# Fitting a minibinder to a ChsH2 zinc ribbon protein

The surface this binder covers is mostly β-strand, edged by loops and a little helix, with greasy side chains lying among charged ones. It belongs to a ChsH2 rubredoxin-like zinc ribbon domain-containing protein from Nitrososphaerota. All structures and outcomes here are computed, not measured, and real binding may differ.

Target sequence: MSFESELKKGRFAVGQCTKCNRVSWPPSESCNNCFGEMVQRPVKEPGTIIECSAIDGKAFAMAEFEGVIRILGSIPEKNLEPGHKVKITRCGFDQTPKFTFALI

Starting binder: MKFSFKNFEIYIEIGENGTLYVKVEDKKRKRTLFLIVSPQTVQVYPLEGEELKEILEKLSKYLSPEQVEIVKKFLSKN

Structure prediction before any mutation:
């Protein structure tokens, strides 16, 4: 439940294993690879657009952060292409995670 | 991986920890939609309603028992 509360506070915190350094989201209590201790930290930006789409002029994308974490978010800019760099300008949780991106 | 279902072409990539990254091409409406089914949550843009339920049910064979329960919980709220 802590990832939901962090998102409600506007924070996107990922899990990182202190032994093998693997990063994951949502964070687990222990590392799924080596069972090492997991710590939470802010995600490292920028992210990269993997896929993008638009419906009725409203754009959204799947973006990848730190090479392994993919999330979905809306994005106010137009003419998006895979490979563009993004940052997270807003995050929240309302039944599902909610993210907003901006091009950088 | 891909499969077809009604007017959809559905593309699946399985990531770390069994997370499904799903792209849905809606051939009838000519639009592209996304889903992510992780061990703890579901994200979807902007698919909803009966079509979302049907697609998630078709995805269940790619999901762990834990992920199936996450999908069931998500569907009961939406």
């Amino acid at each position: 439940m802590s990832f939901e509360s962090e998102l409600k506070k506007g924070r996107f915190a990922v899990g990182q294993c202190t032994k093998c350094n693997r990063v994951s989201w949502p964070p687990s209590e222990s590392c799924n690879n080596c069972f090492g201790e997991m710590v939470q930290r802010p995600v490292k930006e920028p992210g990269t657009i993997i896929e993008c789409s638009a419906i009725d002029g409203k754009a959204f994308a799947m973006a990848e952060f730190e090479g392994v974490i993919r999330i979905l978010g809306s994005i106010p800019e137009k003419n998006l292409e895979p490979g563009h760099k993004v940052k997270i300008t807003r995050c929240g949780f309302d039944q599902t995670p909610k993210f907003t991106f901006a091009l950088i | 991986m891909k499969f077809s279902f009604k007017n959809f072409e559905i593309y699946i990539e399985i990531g770390e920890n069994g997370t499904l990254y799903v792209k849905v091409e809606d051939k009838k409406r000519k639009r592209t939609l996304f889903l992510i089914v992780s061990p703890q949550t579901v994200q979807v843009y902007p698919l909803e309603g009966e079509e979302l339920k049907e697609i998630l049910e078709k995805l269940s064979k790619y999901l762990s028992p834990e992920q199936v329960e996450i999908v069931k919980k998500f569907l009961s709220k939406n």

Each trial makes swaps in the 78-residue binder and is compared with the reference, the best design so far.

## The binder's sheet and the loop at Gln40

Q: What does Gln40→Lys + Tyr45→Ile do to the starting design?

A: Predicted affinity holds level, so the reference stays. Like glutamine, Lys40 lies against target Phe3 and Pro26 and hydrogen-bonds to the Pro27 backbone. Ile45 covers the same target patch as tyrosine (Phe60, Leu72 and Gly73), suggesting that the ring is dispensable.

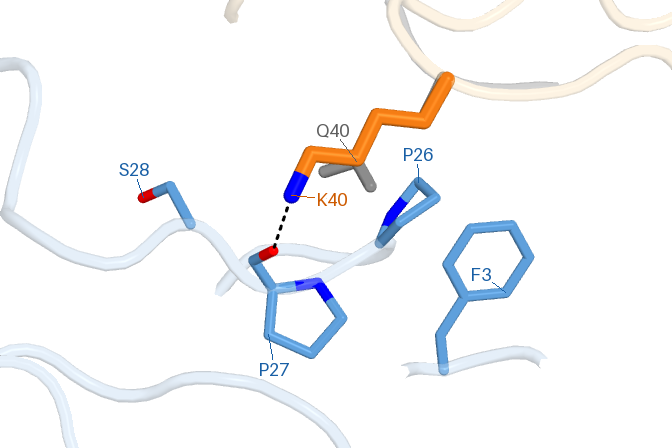
Gln40→Lys near target Phe3, Pro26 and Pro27, with the old side chain gray, the new one orange and target residues blue. Dashes in these pictures mark polar contacts in a single prediction; some don't hold up in repeat predictions, and the text doesn't count them.

Q: How does Leu35→Phe + Pro46→Ala fare?

A: The calculation has no preference, and neither swap is kept. Binder position 35 only grazes the target either way, while Ala46 still rests on target Ile55 and Phe60. Binder Tyr45 gains a hydrogen bond to the target's Ser74 backbone, but binder Ile36 loses touch with target Arg70.

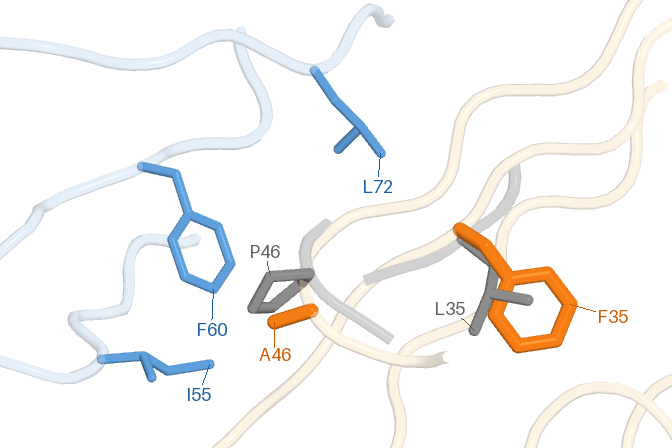
Leu35→Phe and Pro46→Ala with target Ile55, Phe60 and Leu72.

Q: What about Lys23→His + Gln40→Leu?

A: This pair is predicted to bind more weakly and is dropped. The salt bridge from binder Lys23 to target Glu51 becomes a hydrogen bond, as suits a mostly uncharged histidine. Leu40, with no polar tip, loses the bond to the target's Pro27 backbone, along with the Phe3 contact. Either loss could be responsible.

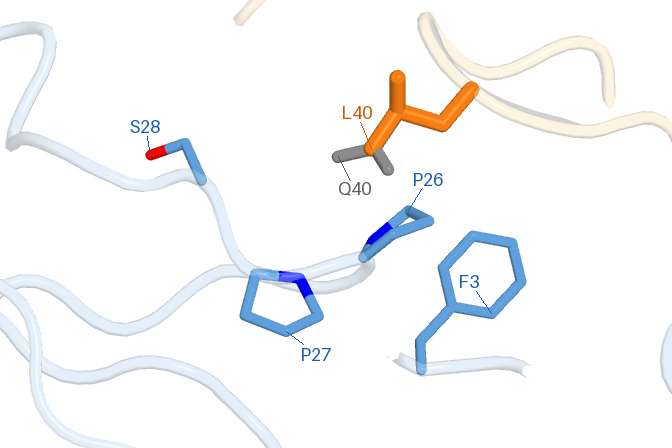
Gln40→Leu beside target Phe3, Pro26 and Pro27.

Q: Does Phe34→Leu + Asn78→Gln make a difference?

A: The modelled interface is about as good as before, and the reference stands. The binder's Phe34 spreads over target Glu51, Cys52, Ser53, Phe60, Met62 and Leu72. The smaller leucine reaches only Glu51, Ala61 and Leu72, apparently enough here. Binder residue 78 just brushes target Gln95 in both forms.

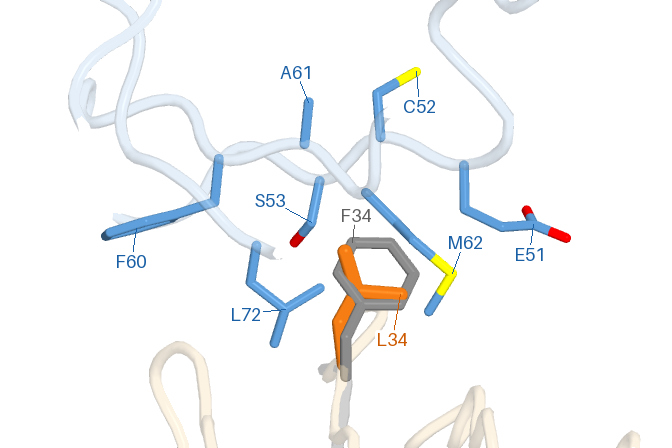
Phe34→Leu among target Glu51, Phe60, Ala61, Met62 and Leu72.

Q: What follows from Tyr21→Ser + Tyr45→Met?

A: Predicted affinity increases, and this becomes the reference. Ser21 keeps the contact with target Met62 but gives up Arg70. The flexible Met45 retains target Phe60, Leu72 and Gly73 and adds Ser74, while binder Lys23 now also leans on target Glu51. Shedding bulky rings may let the surfaces settle together, though neither swap is tested alone.

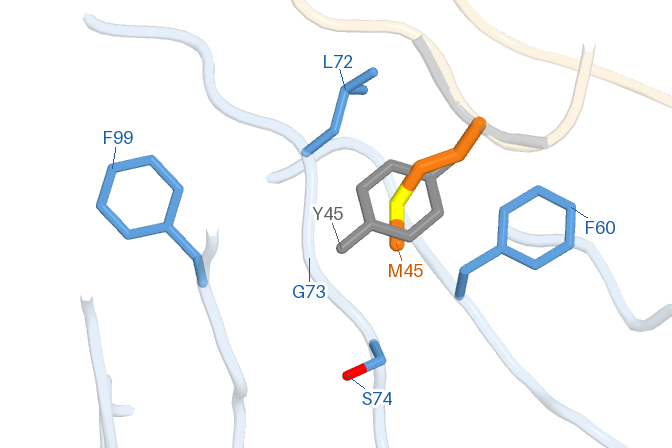
Tyr45→Met with target Phe60, Leu72, Gly73 and Ser74.

## Along the target's strands

Q: What happens with Glu16→Ile + Leu35→Gln?

A: The calculation strongly disfavors the pair, which is discarded. The variant has no reliable placement on the target. In the reference, binder Glu16 only skims target Arg22 and Val68, and binder Leu35 skims target Met62 and Leu72. Such light contacts do not explain the result; a polar residue at 35 might disturb the binder's own fold.

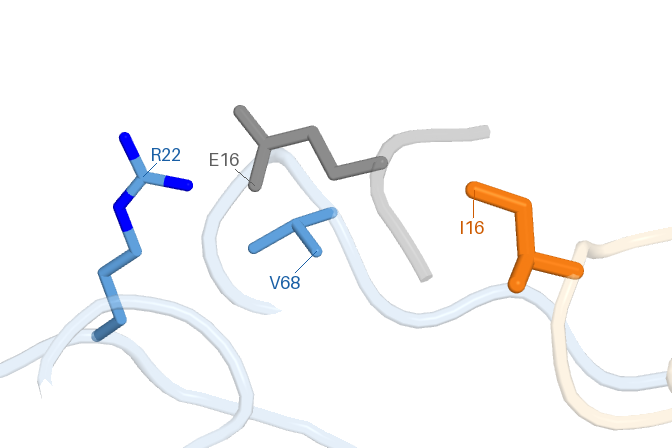
Glu16→Ile near target Arg22 and Val68, with the variant laid onto the reference's pose.

Q: How does Glu13→Asp + Ile36→Met compare?

A: Predicted affinity decreases sharply, so the reference is unchanged. Asp13 still forms the salt bridge to target Arg70, and Met36 meets the same target residues as isoleucine: Met62, Arg70, Ile71 and Leu72. Binder Phe34 loses target Met62, yet the contacts hardly account for so large a drop. Isoleucine's branched, strand-favoring shape may matter.

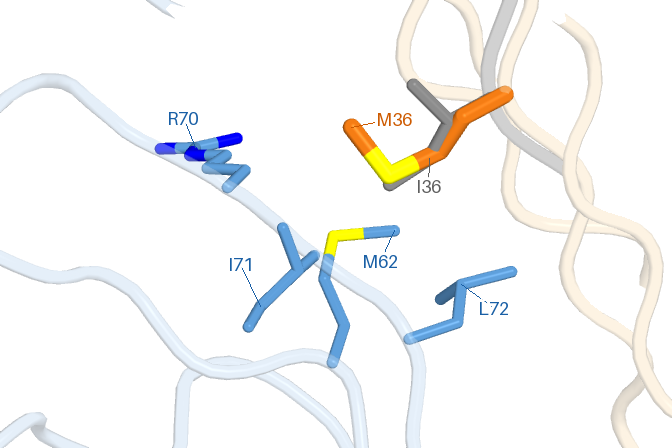
Ile36→Met against target Met62, Arg70, Ile71 and Leu72.

Q: And Arg31→Gln + Phe34→Met?

A: No real change in affinity is expected, and the swaps are set aside. Gln31 lies on target Ile55 as arginine does, so that contact seems not to need a charge. Met34 keeps the ring's target partners except Ser53, another sign that position 34 accepts various hydrophobic shapes.

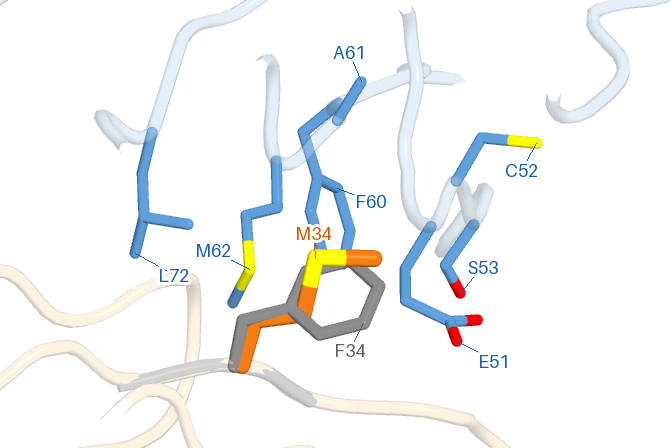
Phe34→Met with target Glu51, Ser53, Phe60, Met62 and Leu72.

Q: Where does Thr32→Ser + Gln43→Asn lead?

A: The modelled interface deteriorates, and the pair is left behind. Ser32 preserves the backbone hydrogen bond to target Ser53. Asn43 still touches target Leu72 and Pro97 but, being a carbon shorter than glutamine, no longer bonds to the Leu72 backbone. That is a plausible cause, although serine's weaker taste for strands could contribute.

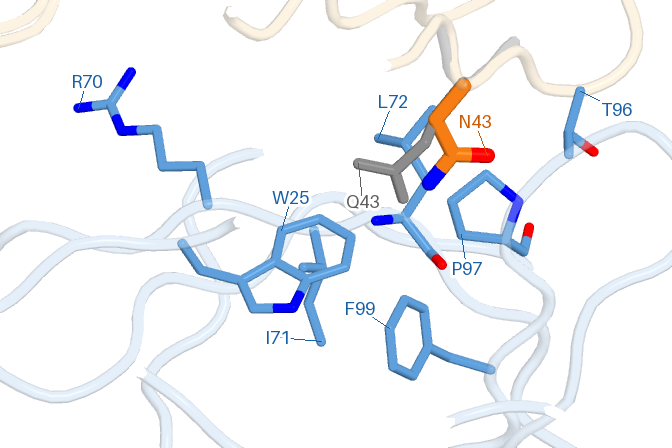
Gln43→Asn near target Ile71, Leu72 and Pro97.

Q: What is the effect of Ile36→Asp + Gln40→Phe?

A: The variant is predicted to bind far more weakly and is not kept. No dependable pose emerges, so only the old contacts can guide us. Asp36 would put a charge where isoleucine nestles against target Met62, Ile71 and Leu72, and Phe40's ring cannot hydrogen-bond to the target's Pro27 backbone. Both could hurt.

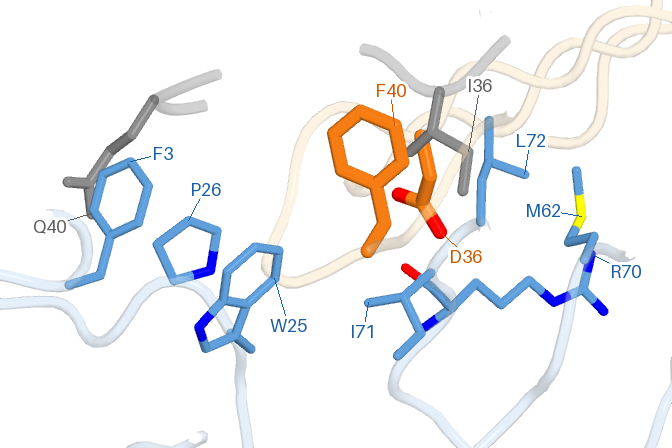
Ile36→Asp and Gln40→Phe near target Phe3, Pro26, Met62 and Leu72, with the variant laid onto the reference's pose.

Q: What comes of Glu13→Asp + Ser21→Gly?

A: These swaps are expected to reduce affinity, so the reference holds. Asp13 again pairs with target Arg70, while Gly21 has no lasting target contact where serine touches Met62. Glycine may also loosen the binder's strand. Since both trials with Asp13 lose ground, the shorter acid is a suspect too.

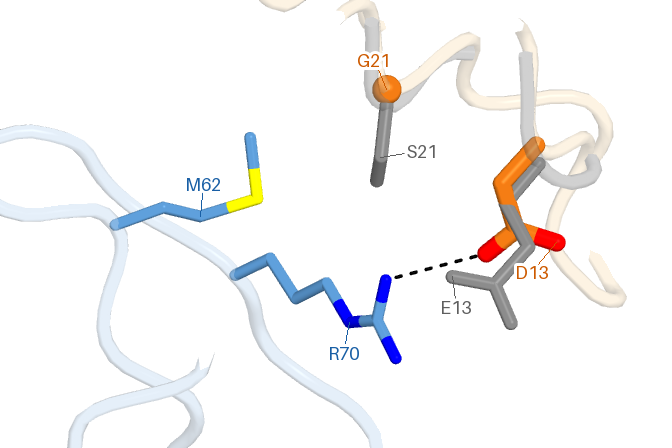
Glu13→Asp and Ser21→Gly with target Met62 and Arg70.

Q: What does Thr32→Ile + Val42→Ile bring?

A: The design is predicted to bind more tightly and takes over as the reference. Ile32 keeps the backbone hydrogen bond to target Ser53 and adds side-chain packing against it. Ile42, like valine, only grazes target Thr96 and Pro97, but binder Gln43 now reaches target Ile71. The extra packing may explain the gain, which belongs to the pair.

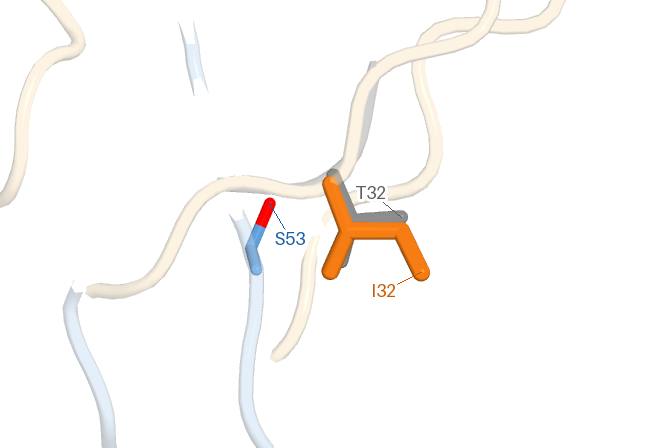
Thr32→Ile beside target Ser53.

## Around target Glu51 and the proline loops

Q: How does the model respond to Lys23→Glu + Thr41→Ile?

A: Predicted affinity falls steeply, and both swaps are dropped. Glu23 replaces the salt bridge to target Glu51 with a close approach of like charges, which should repel. Ile41 keeps threonine's contacts with target Phe3, Trp25, Pro26 and Pro97, while binder Ile32 loses its packing on target Ser53.

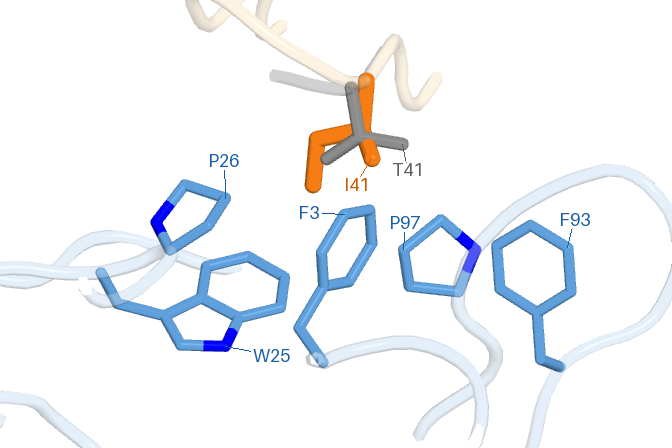
Thr41→Ile among target Phe3, Trp25, Pro26 and Pro97.

Q: What about Lys23→Arg + Thr41→Ile?

A: This pair is disfavored by the calculation, though less heavily, and is not adopted. Arg23 maintains the salt bridge to target Glu51. Ile41 loses target Trp25, and binder Gln40, Gln43 and Phe74 lose packing on target Phe3, Pro97 and Thr96 respectively, despite new hydrogen bonds. This variant and the previous one differ only at binder position 23, so the calculation prefers arginine to glutamate there. The remaining deficit could come from either swap.

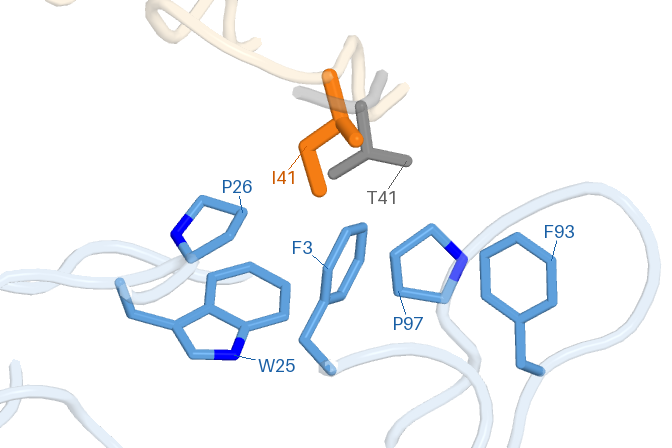
Thr41→Ile with target Phe3, Trp25, Pro26, Phe93 and Pro97.

Q: Does Gln40→Lys + Glu66→Lys shift anything?

A: Predicted affinity stays about the same, as does the reference. Lys40 again preserves glutamine's contacts, this time adding a salt bridge to target Glu29. Binder position 66, on a helix, makes no steady target contact in either form. The new bridge brings no net gain, perhaps because water competes for both charges.

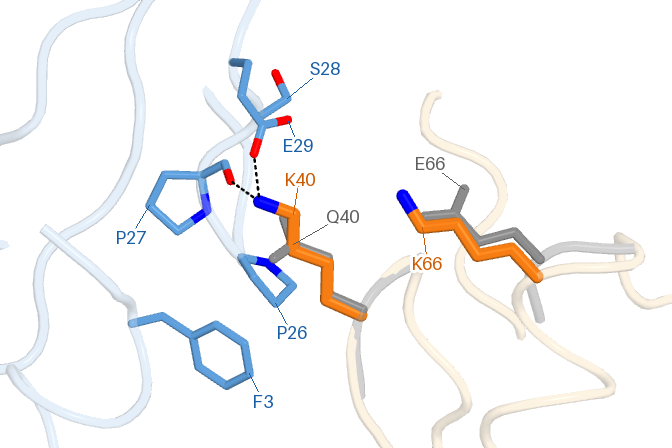
Gln40→Lys and Glu66→Lys, with target Phe3, Pro26, Pro27 and Glu29.

## The patch at target Phe60 and Leu72

Q: What results from Phe34→Leu + Pro46→Gly?

A: The modelled interface improves, giving a new reference. Leu34 releases target Cys52 and Ser53 but holds Glu51, Phe60, Ala61, Met62 and Leu72. Gly46 largely withdraws from target Ile55 and Phe60. Binder Gln43 trades target Ile71 for Phe99 and a hydrogen bond to the Pro97 backbone, but the same shift brings no benefit in the preceding trial. Leu34 appears earlier in a neutral pair, so glycine's flexibility may help, though the surrounding sequence has changed too.

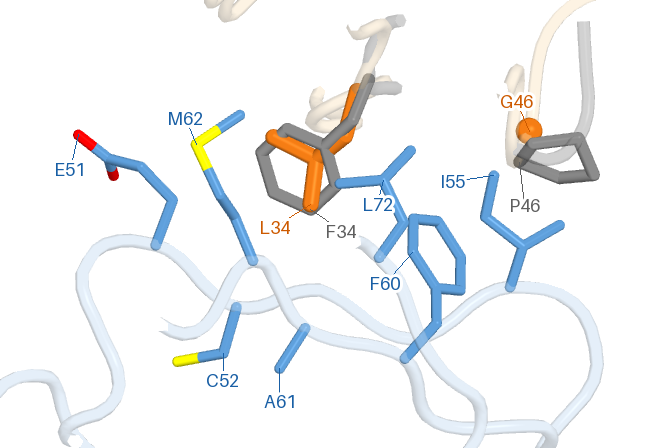
Phe34→Leu and Pro46→Gly with target Glu51, Ile55, Phe60, Met62 and Leu72.

Q: What does Gln43→Gly + Val44→Thr do?

A: Predicted affinity decreases, and the reference is retained. Gly43 forfeits glutamine's hydrogen bonds to the target's Leu72 and Pro97 backbones and its packing against Leu72, Pro97 and Phe99. Binder position 44 only brushes target Leu72 either way. As with Asn43, the missing glutamine is the likelier cause.

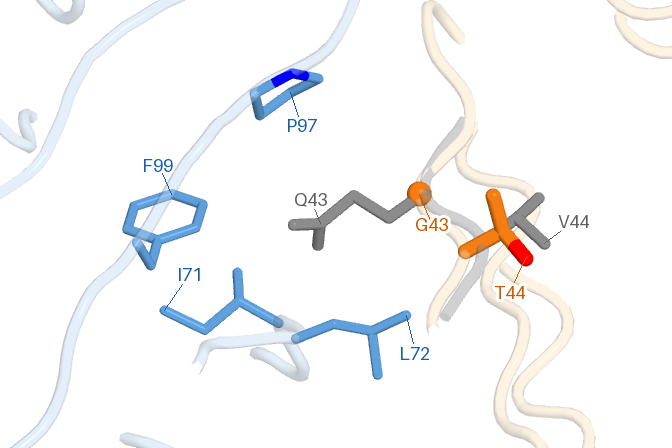
Gln43→Gly and Val44→Thr near target Leu72, Pro97 and Phe99.

## What this target wants

The best design carries Tyr21→Ser + Thr32→Ile + Phe34→Leu + Val42→Ile + Tyr45→Met + Pro46→Gly. It is predicted to bind far more tightly than the start, with a confidently modelled interface.

Final binder: MKFSFKNFEIYIEIGENGTLSVKVEDKKRKRILLLIVSPQTIQVMGLEGEELKEILEKLSKYLSPEQVEIVKKFLSKN

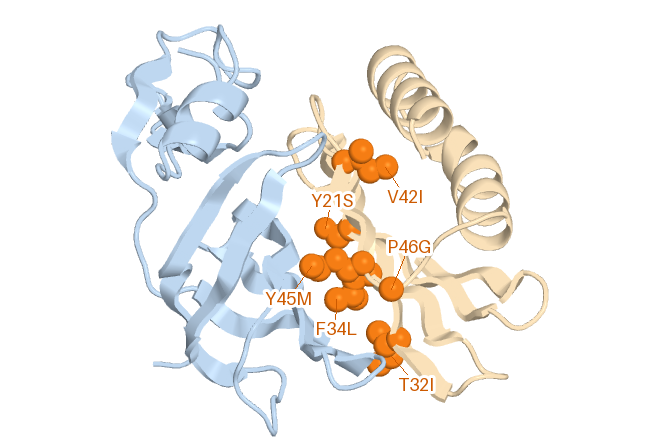
The whole final complex, with the target pale blue, the binder pale orange and side chains that differ from the start as orange spheres.

The predictions favor a hydrophobic center: binder Leu34, Ile36 and Met45 over target Phe60, Met62 and Leu72, with binder Ile32 bonded through its backbone to target Ser53. Binder positions 34 and 45 accept several greasy side chains and need no aromatic ring, whereas both variants that replace Ile36 fare much worse.

Around that center, the calculation favors binder Lys23 opposite target Glu51, binder Glu13 opposite target Arg70, and a small serine at 21 beside target Met62. Long polar side chains suit the target's exposed backbone: glutamine at binder position 43, and glutamine or lysine at 40. Binder Thr41 is best left against target Phe3, Trp25 and Pro97.

Because swaps come in pairs, the cautions are inferences. The predictions argue against an acid at binder position 23 or 36, a hydrophobic residue at 40, a shorter side chain at 13 or 43, glycine at 21, and combining Ile16 with Gln35.